Side-chain changes in a minibinder against phosphoenolpyruvate--glycerone phosphotransferase

The target was phosphoenolpyruvate--glycerone phosphotransferase from Selenomonadaceae, or possibly one domain of it: MTRLKDAVEHIAKAIISQKDYLNMLDKAIGDGDHGNNMAIGFTAALEDIENMNDDGNPSKVLKAIGTAFSENVGGAAGPLYAAAFNRASKACDENTSFTIDSVIKVLGEAIEAIKKRGRVKPGEKTMLDVLLPVYEVFVKGKEKDMTLFQCLGEASRAAKEGADYTRTISASKGRASYLGIRSIGHQDPGATSSLIMVRELYNFFQR

The starting design was a 74-residue minibinder: EKFSDYMSKEDFMELFGSKMIYGERMGIDPEEARKDFARLIVKAVPNPSDEILQQIADWLGMTLEELKQTLREQ

This is the structural model for those sequences.
């Protein structure tokens, strides 16, 4: 499972490189710090993973990410991502390989943690609007006997569709709720960082 | 005043398309997705005239009467 560590490194670098873009999206409807929060969490996660003894264990790699967010990232983002990665960690072990079945199990647990911790539902302009279409790709891909790589490609497309979709949803809370028609068209920063993660996972396995 | 003062047709069609594509992925009835988008856009325009409503209806591919019925079905 050396490849999960390398995939996480690839994804983390992509998120960090897009910090300012994510902040810009967040300034339109929120606090303007989503990119900063993601960069802090993933930078700390990479340091922890680089120093860990058992970095071939996917459960421990995912747990390290959750710990990095809980210890270093404040506001709503830290506890939310910590809950998601901690639940994902508990859905796998040192013997778990990267398969459609393991993605369904691991991503499914992360989604449930986000729903519970974030008290969010589909269609509320959040990262769920990306993760749920992606989850459905894997569930249907299993039913259709798709390969893992085919599922990753379709998931990347579904993630893009989900992020675009958040542009059609008006903000339900805070200052953004007063923008009227101007709140429409702004892509959700959490959905966008989720898109980056899914797309860069696909790109990593595309070689 | 024109609806294009609020949003370009290009931007409108991009957003409408995004709503429809997502709906297709998630198994949402296309007609319900179109109605939901219609409600979103009209709600964001303060006191829209029938002229503005007609322009929105034209861009959505529905009649003014269909749009007005959609707004009543909330």
């Amino acid at each position: 499972m050396t490849r999960l560590k390398d995939a996480v490194e690839h994804i983390a670098k992509a998120i960090i490189s897009q910090k300012d873009y994510l902040n810009m999206l967040d300034k339109a409807i929120g606090d303007g710090d989503h990119g900063n929060n993601m960069a802090i969490g993933f930078t700390a996660a990479l340091e922890d993973i680089e120093n860990m003894n058992d970095d071939g264990n996917p459960s421990k790699v995912l747990k390290a990410i959750g710990t990095a967010f809980s210890e270093n990232v404040g506001g709503a983002a830290g506890p939310l991502y910590a809950a998601a990665f901690n639940r994902a960690s508990k859905a796998c072990d040192e013997n778990t390989s990267f398969t459609i079945d393991s993605v369904i199990k691991v991503l499914g647990e992360a989604i449930e943690a986000i729903k519970k911790r974030g008290r969010v539902k589909p269609g509320e302009k959040t990262m769920l609007d990306v993760l749920l279409p992606v989850y459905e790709v894997f569930v249907k891909g299993k039913e259709k006997d798709m390969t893992l790589f085919q599922c990753l490609g379709e998931a990347s497309r579904a993630a893009k569709e989900g992020a675009d979709y958040t542009r059609t949803i008006s903000a339900s809370k805070g200052r953004a709720s007063y923008l009227g028609i101007r709140s429409i068209g702004h892509q959700d920063p959490g959905a966008t960082s989720s898109l980056i993660m899914v797309r860069e996972l696909y790109n990593f396995f595309q070689r | 005043e024109k609806f294009s003062d609020y949003m370009s047709k290009e931007d409108f069609m991009e957003l409408f398309g995004s709503k429809m594509i997502y709906g297709e992925r998630m198994g949402i009835d296309p007609e319900e997705a179109r109605k939901d988008f219609a409600r979103l856009i009209v709600k964001a325009v303060p006191n829209p005239s029938d002229e503005i409503l007609q322009q929105i209806a034209d861009w959505l591919g529905m009649t003014l009467e269909e749009l007005k019925q959609t707004l009543r079905e909330q």

The target site was mostly helical, with packing surfaces at Pro133, Tyr165 and Thr168, charges at Glu154, Glu161, Asp164 and Arg167, and a hydrophobic patch around Ile169, Ile181 and Ile184. The binder's first helix covered most of it, while its second helix and N-terminal loop met the area around Ile181. Throughout, residues numbered above 100 belong to the target and the rest to the binder.

All structures and binding outcomes here were computational estimates, and none was measured. Each round made one change to the current lead, initially the starting design, and was judged against it.

Round 1 changed tyrosine 22 to alanine in the first helix, where the ring had rested against the target's Pro133, Gly162 and Tyr165. By the model, the variant was far less likely to bind, and it was dropped. It could not be placed reliably on the target, probably because a methyl group cannot fill the space of an aromatic ring.

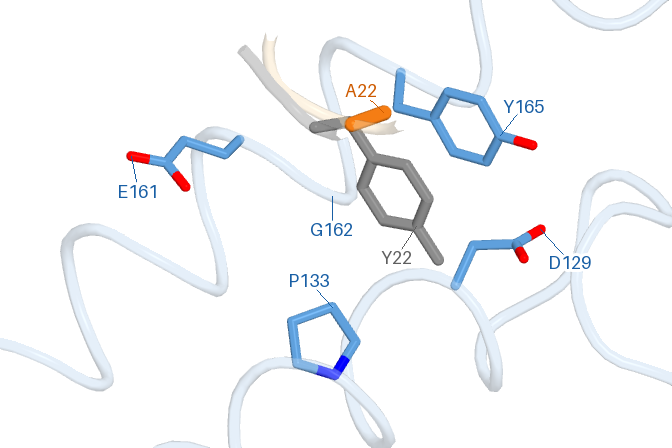
Tyrosine 22 to alanine, overlaid on the earlier design's pose near Pro133, Gly162 and Tyr165, with the old side chain gray, the new one orange and target residues blue. Only one of the repeated predictions is pictured each time, with dashes for its possible hydrogen bonds; the discussion ignores those that don't recur across predictions.

Round 2 changed methionine 26 to leucine, one helical turn along, where the methionine touched Pro133. Predicted binding became much less likely, so methionine stayed. No dependable complex emerged. Leucine is similarly hydrophobic, which suggests that its shorter, branched shape was the difficulty.

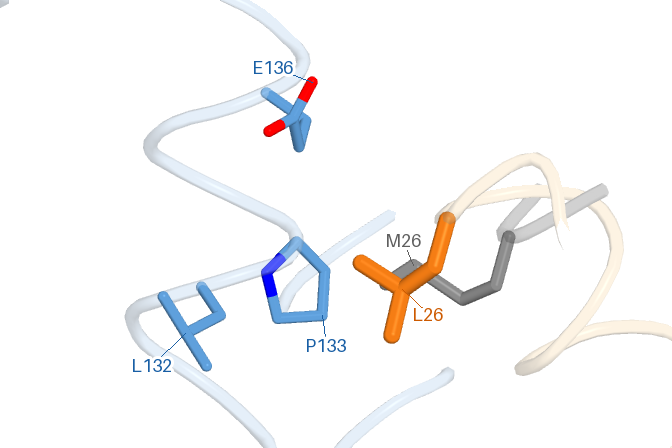
Methionine 26 to leucine, beside the target's Leu132, Pro133 and Glu136.

Round 3 took the same Pro133 contact and changed methionine 26 to arginine. The model again found binding far less likely, and the current lead stood. The binder's placement was uncertain. Arginine is long and flexible, but its charged end may be a poor partner for a proline ring, even with Glu136 nearby.

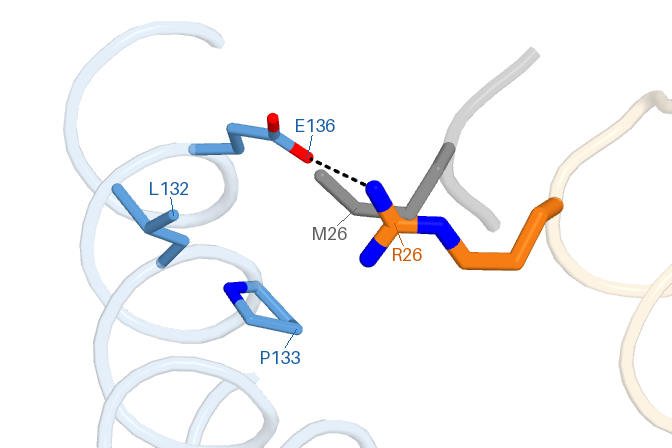
Methionine 26 to arginine, with target residues Leu132, Pro133 and Glu136.

Round 4 changed methionine 26 to isoleucine, still opposite Pro133. This variant was also much less likely to bind by the model and was set aside. There was no trustworthy arrangement to inspect, but isoleucine branches next to the backbone and may have lacked the reach.

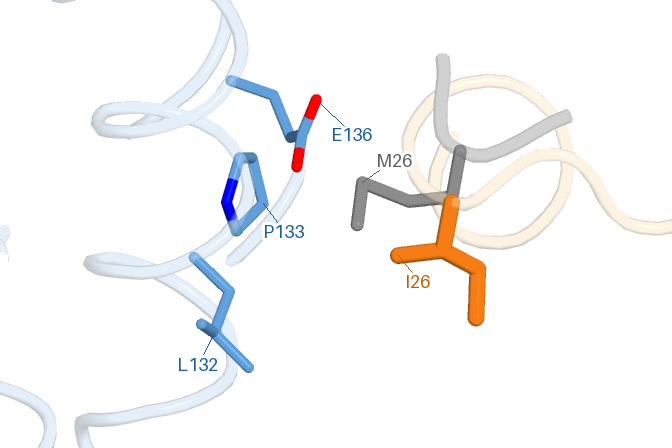
Methionine 26 to isoleucine, overlaid on the earlier design's pose near the target's Leu132, Pro133 and Glu136.

Round 5 changed tyrosine 22 to valine, replacing the ring that lay on Pro133, Gly162 and Tyr165. The modelled likelihood of binding fell steeply, and tyrosine was retained. The prediction settled on no clear binding mode. Presumably a small hydrophobic group could not span those residues, and valine also suits helices poorly.

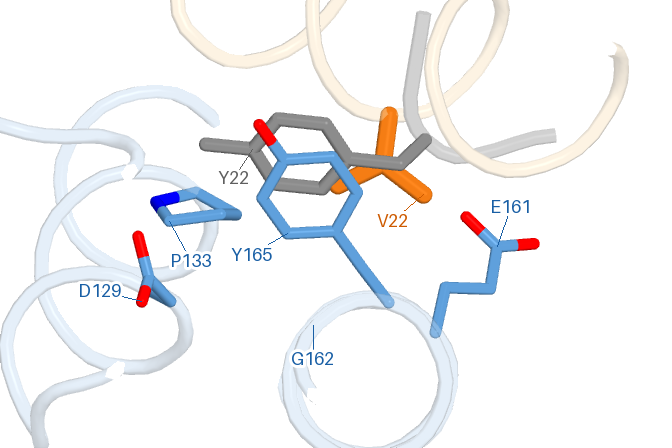
Tyrosine 22 to valine, among the target's Pro133, Gly162 and Tyr165.

Round 6 changed alanine 44 to leucine in the second helix, where the alanine touched Ile181. The model rated this design more likely to bind, and it became the current lead. Leu44 kept that contact, and the binder's Leu40 and Lys43 now met Ile181 too, while its Tyr6 lost touch. The larger side chain probably buried more of this hydrophobic patch.

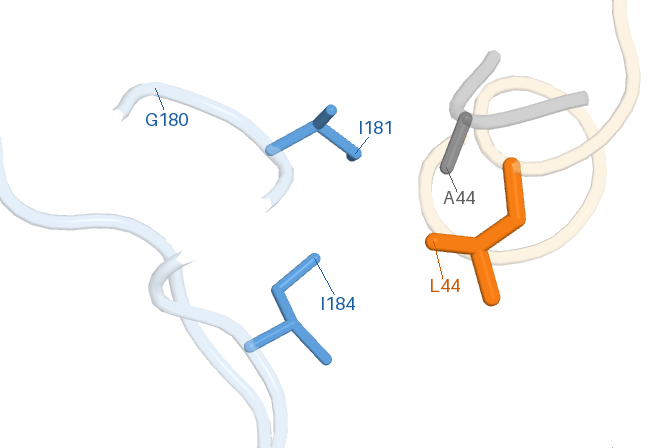
Alanine 44 to leucine, next to the target's Gly180, Ile181 and Ile184.

Round 7 changed serine 18 to methionine in the first helix, where the serine sat against Asp164. Binding was more likely by the model, so Met18 was carried forward with Leu44. The methionine reached Arg167 as well as Asp164. Charged residues have hydrocarbon stems, and a long nonpolar side chain plausibly benefited from lying along them.

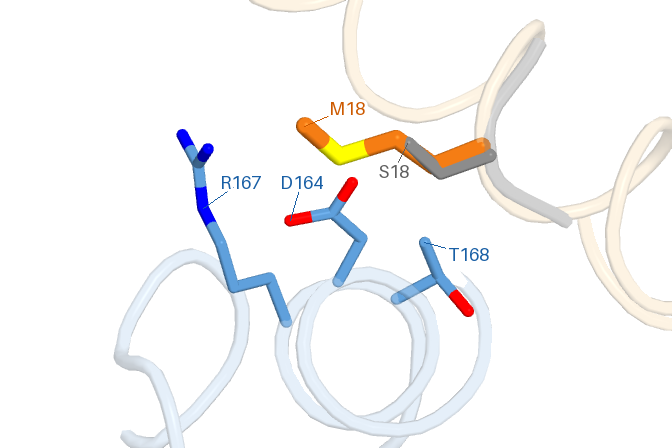
Serine 18 to methionine, with the target's Asp164, Arg167 and Thr168.

Round 8 repeated tyrosine 22 to alanine on this new background, where the ring still met Pro133, Gly162 and Tyr165. The variant was predicted to be far less likely to bind and was discarded. Once more it had no reliable placement, so Leu44 and Met18 apparently could not make up for the missing ring.

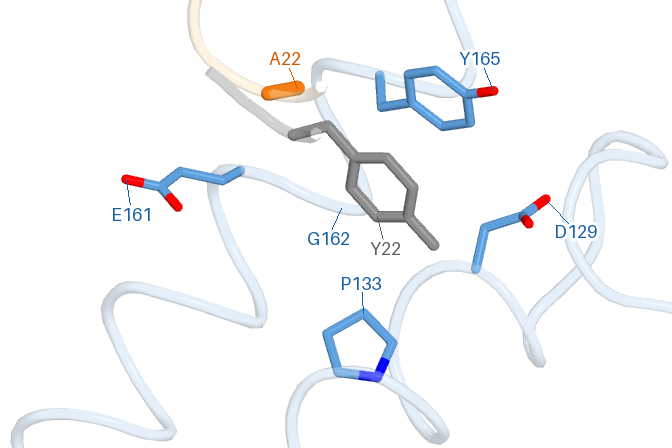
Tyrosine 22 to alanine, near the target's Asp129, Pro133, Gly162 and Tyr165.

Round 9 changed leucine 40 to isoleucine in the second helix, where the leucine by then lay against Ile169 and Ile184. By the model, binding was about as likely as before, and Leu40 stayed. Isoleucine touched the same two residues, suggesting that this spot accepted either shape of hydrophobic side chain.

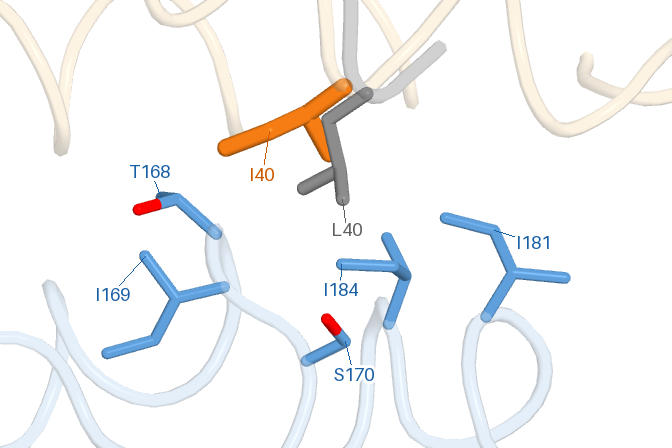
Leucine 40 to isoleucine, beside the target's Ile169, Ile181 and Ile184.

Round 10 changed glutamate 14 to arginine in the first helix, where the glutamate formed a salt bridge with Arg167. The computed chance of binding dropped sharply, and the change was not kept. Arg14 made no lasting contact with the target. The likely cost was losing an attractive charge pair and putting two positive groups near each other.

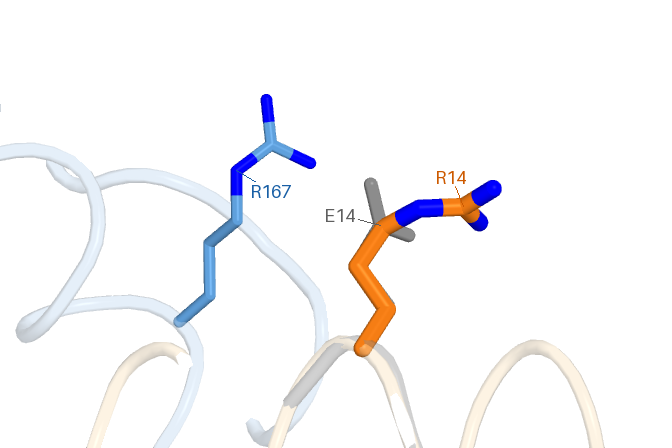
Glutamate 14 to arginine, with the target's Arg167.

Round 11 changed arginine 25 to tyrosine. This first-helix arginine had formed salt bridges with Glu154 and Glu161 and leaned on Ala158. The model made the variant far less likely to bind, leaving the current lead in place. No convincing complex was predicted, probably because a neutral ring could not replace the positive charge between those acidic residues.

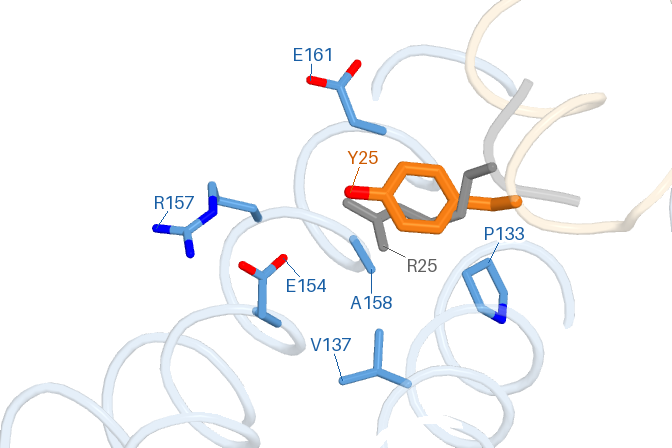
Arginine 25 to tyrosine, near the target's Glu154, Ala158 and Glu161.

Round 12 changed arginine 25 to valine, at the same contacts with Glu154, Ala158 and Glu161. Here too binding was much less likely in the model, and arginine remained. The binder's position was unresolved. With both a large and a small neutral residue faring badly, the lost salt bridges were the simplest explanation.

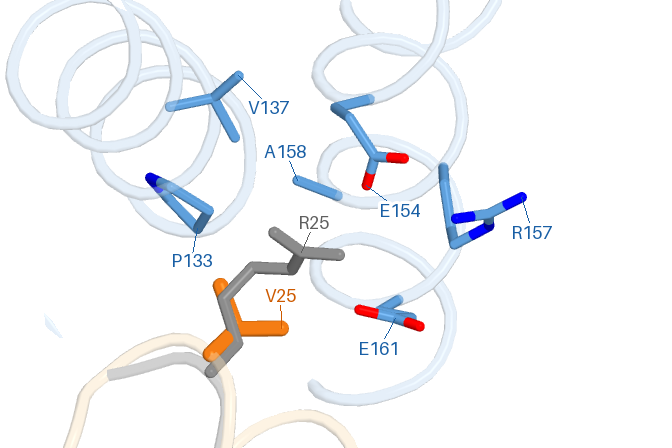
Arginine 25 to valine, with target residues Glu154, Ala158 and Glu161.

Round 13 changed lysine 19 to histidine in the first helix, where the lysine ran along Tyr165 and Thr168. This design was more likely to bind, by the model, and His19 joined Met18 and Leu44 in the current lead. Histidine kept both contacts and added a hydrogen bond to Thr168, although the binder's Leu40 parted from Ile184. A compact ring able to both pack and hydrogen bond probably suited this partly polar surface.

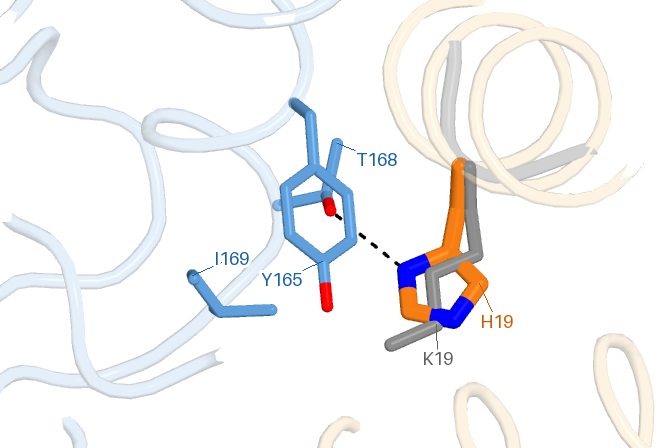
Lysine 19 to histidine, beside the target's Tyr165, Thr168 and Ile169.

Round 14 changed methionine 18 to asparagine, where the methionine spanned Asp164 and Arg167. The prediction made binding far less likely, so Met18 was kept. Asparagine touched only Asp164, and the neighboring His19 lost its contact with Tyr165. Like the original serine, it was probably too short and polar to lie along Arg167.

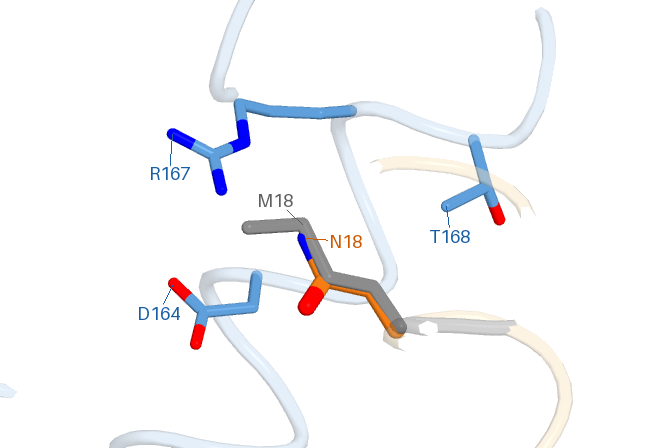
Methionine 18 to asparagine, near the target's Asp164, Arg167 and Thr168.

Round 15 changed tyrosine 22 to methionine. In the current lead, the tyrosine touched Pro133, Gly162 and Tyr165 and also hydrogen bonded to the backbone of Asp129. The model judged the variant much less likely to bind, and it was dropped. Met22 met Pro133, Glu161 and Tyr165, but the hydrogen bond and Gly162 contact were gone, and the binder's Met26 came away from Leu132 and Pro133. Taken with alanine and valine, this suggested a need for the rigid ring, perhaps with its hydroxyl.

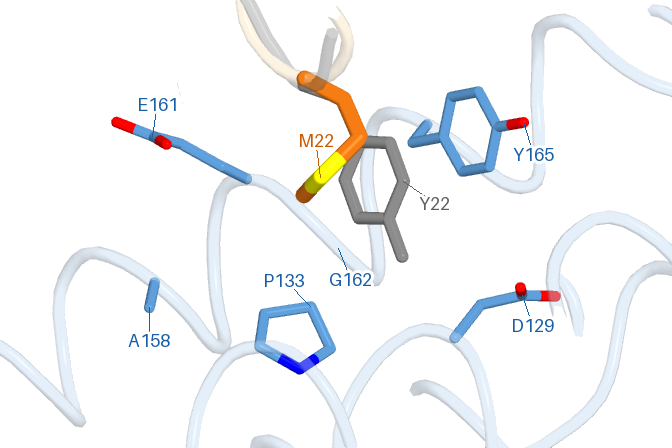
Tyrosine 22 to methionine, among the target's Asp129, Pro133, Glu161, Gly162 and Tyr165.

Round 16 repeated methionine 26 to isoleucine, with the methionine now touching both Leu132 and Pro133. Modelled binding was less likely, though the drop was smaller than in round 4, and methionine stayed. Ile26 had no consistent contact with the target, which fit the idea that a shorter, branched side chain could not reach.

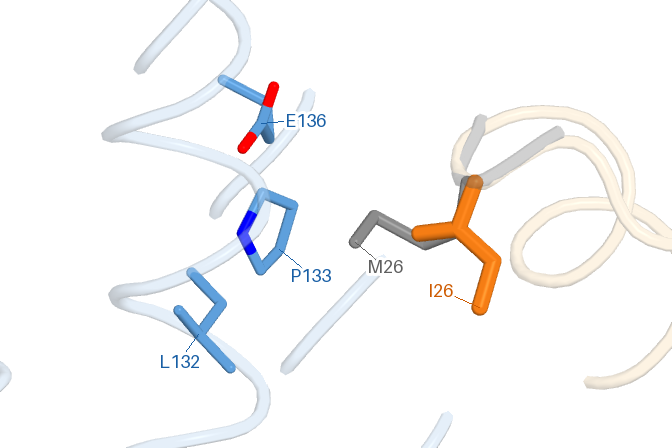
Methionine 26 to isoleucine, next to the target's Leu132, Pro133 and Glu136.

The best design overall combined alanine 44 to leucine, serine 18 to methionine and lysine 19 to histidine: EKFSDYMSKEDFMELFGMHMIYGERMGIDPEEARKDFARLIVKLVPNPSDEILQQIADWLGMTLEELKQTLREQ

By the model, it was far more likely to bind than the starting design, and its interface was predicted with confidence.

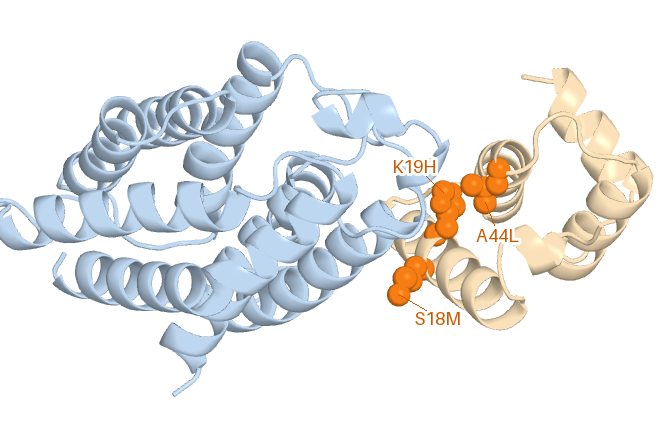
The whole final complex, with the target pale blue, the binder pale orange and the side chains that differ from the start as orange spheres.

For this target, the predictions favored a first helix with a charge pair toward each end, the binder's Glu14 facing Arg167 and its Arg25 between Glu154 and Glu161. Along that helix they preferred a long nonpolar methionine at 18, a histidine at 19 that could hydrogen bond to Thr168, a tyrosine at 22 against Pro133, Gly162 and Tyr165, and an unbranched methionine at 26 reaching Leu132 and Pro133. Leu15 and Ile21 also sat in the interface but were never varied. On the second helix, leucine was favored over alanine at 44, opposite Ile181, while leucine and isoleucine served about equally at 40.

The changes to avoid, by the same predictions, were reversing the charge at 14, removing it at 25, putting a short polar residue at 18, giving up the aromatic ring at 22, and placing a branched or positively charged side chain at 26.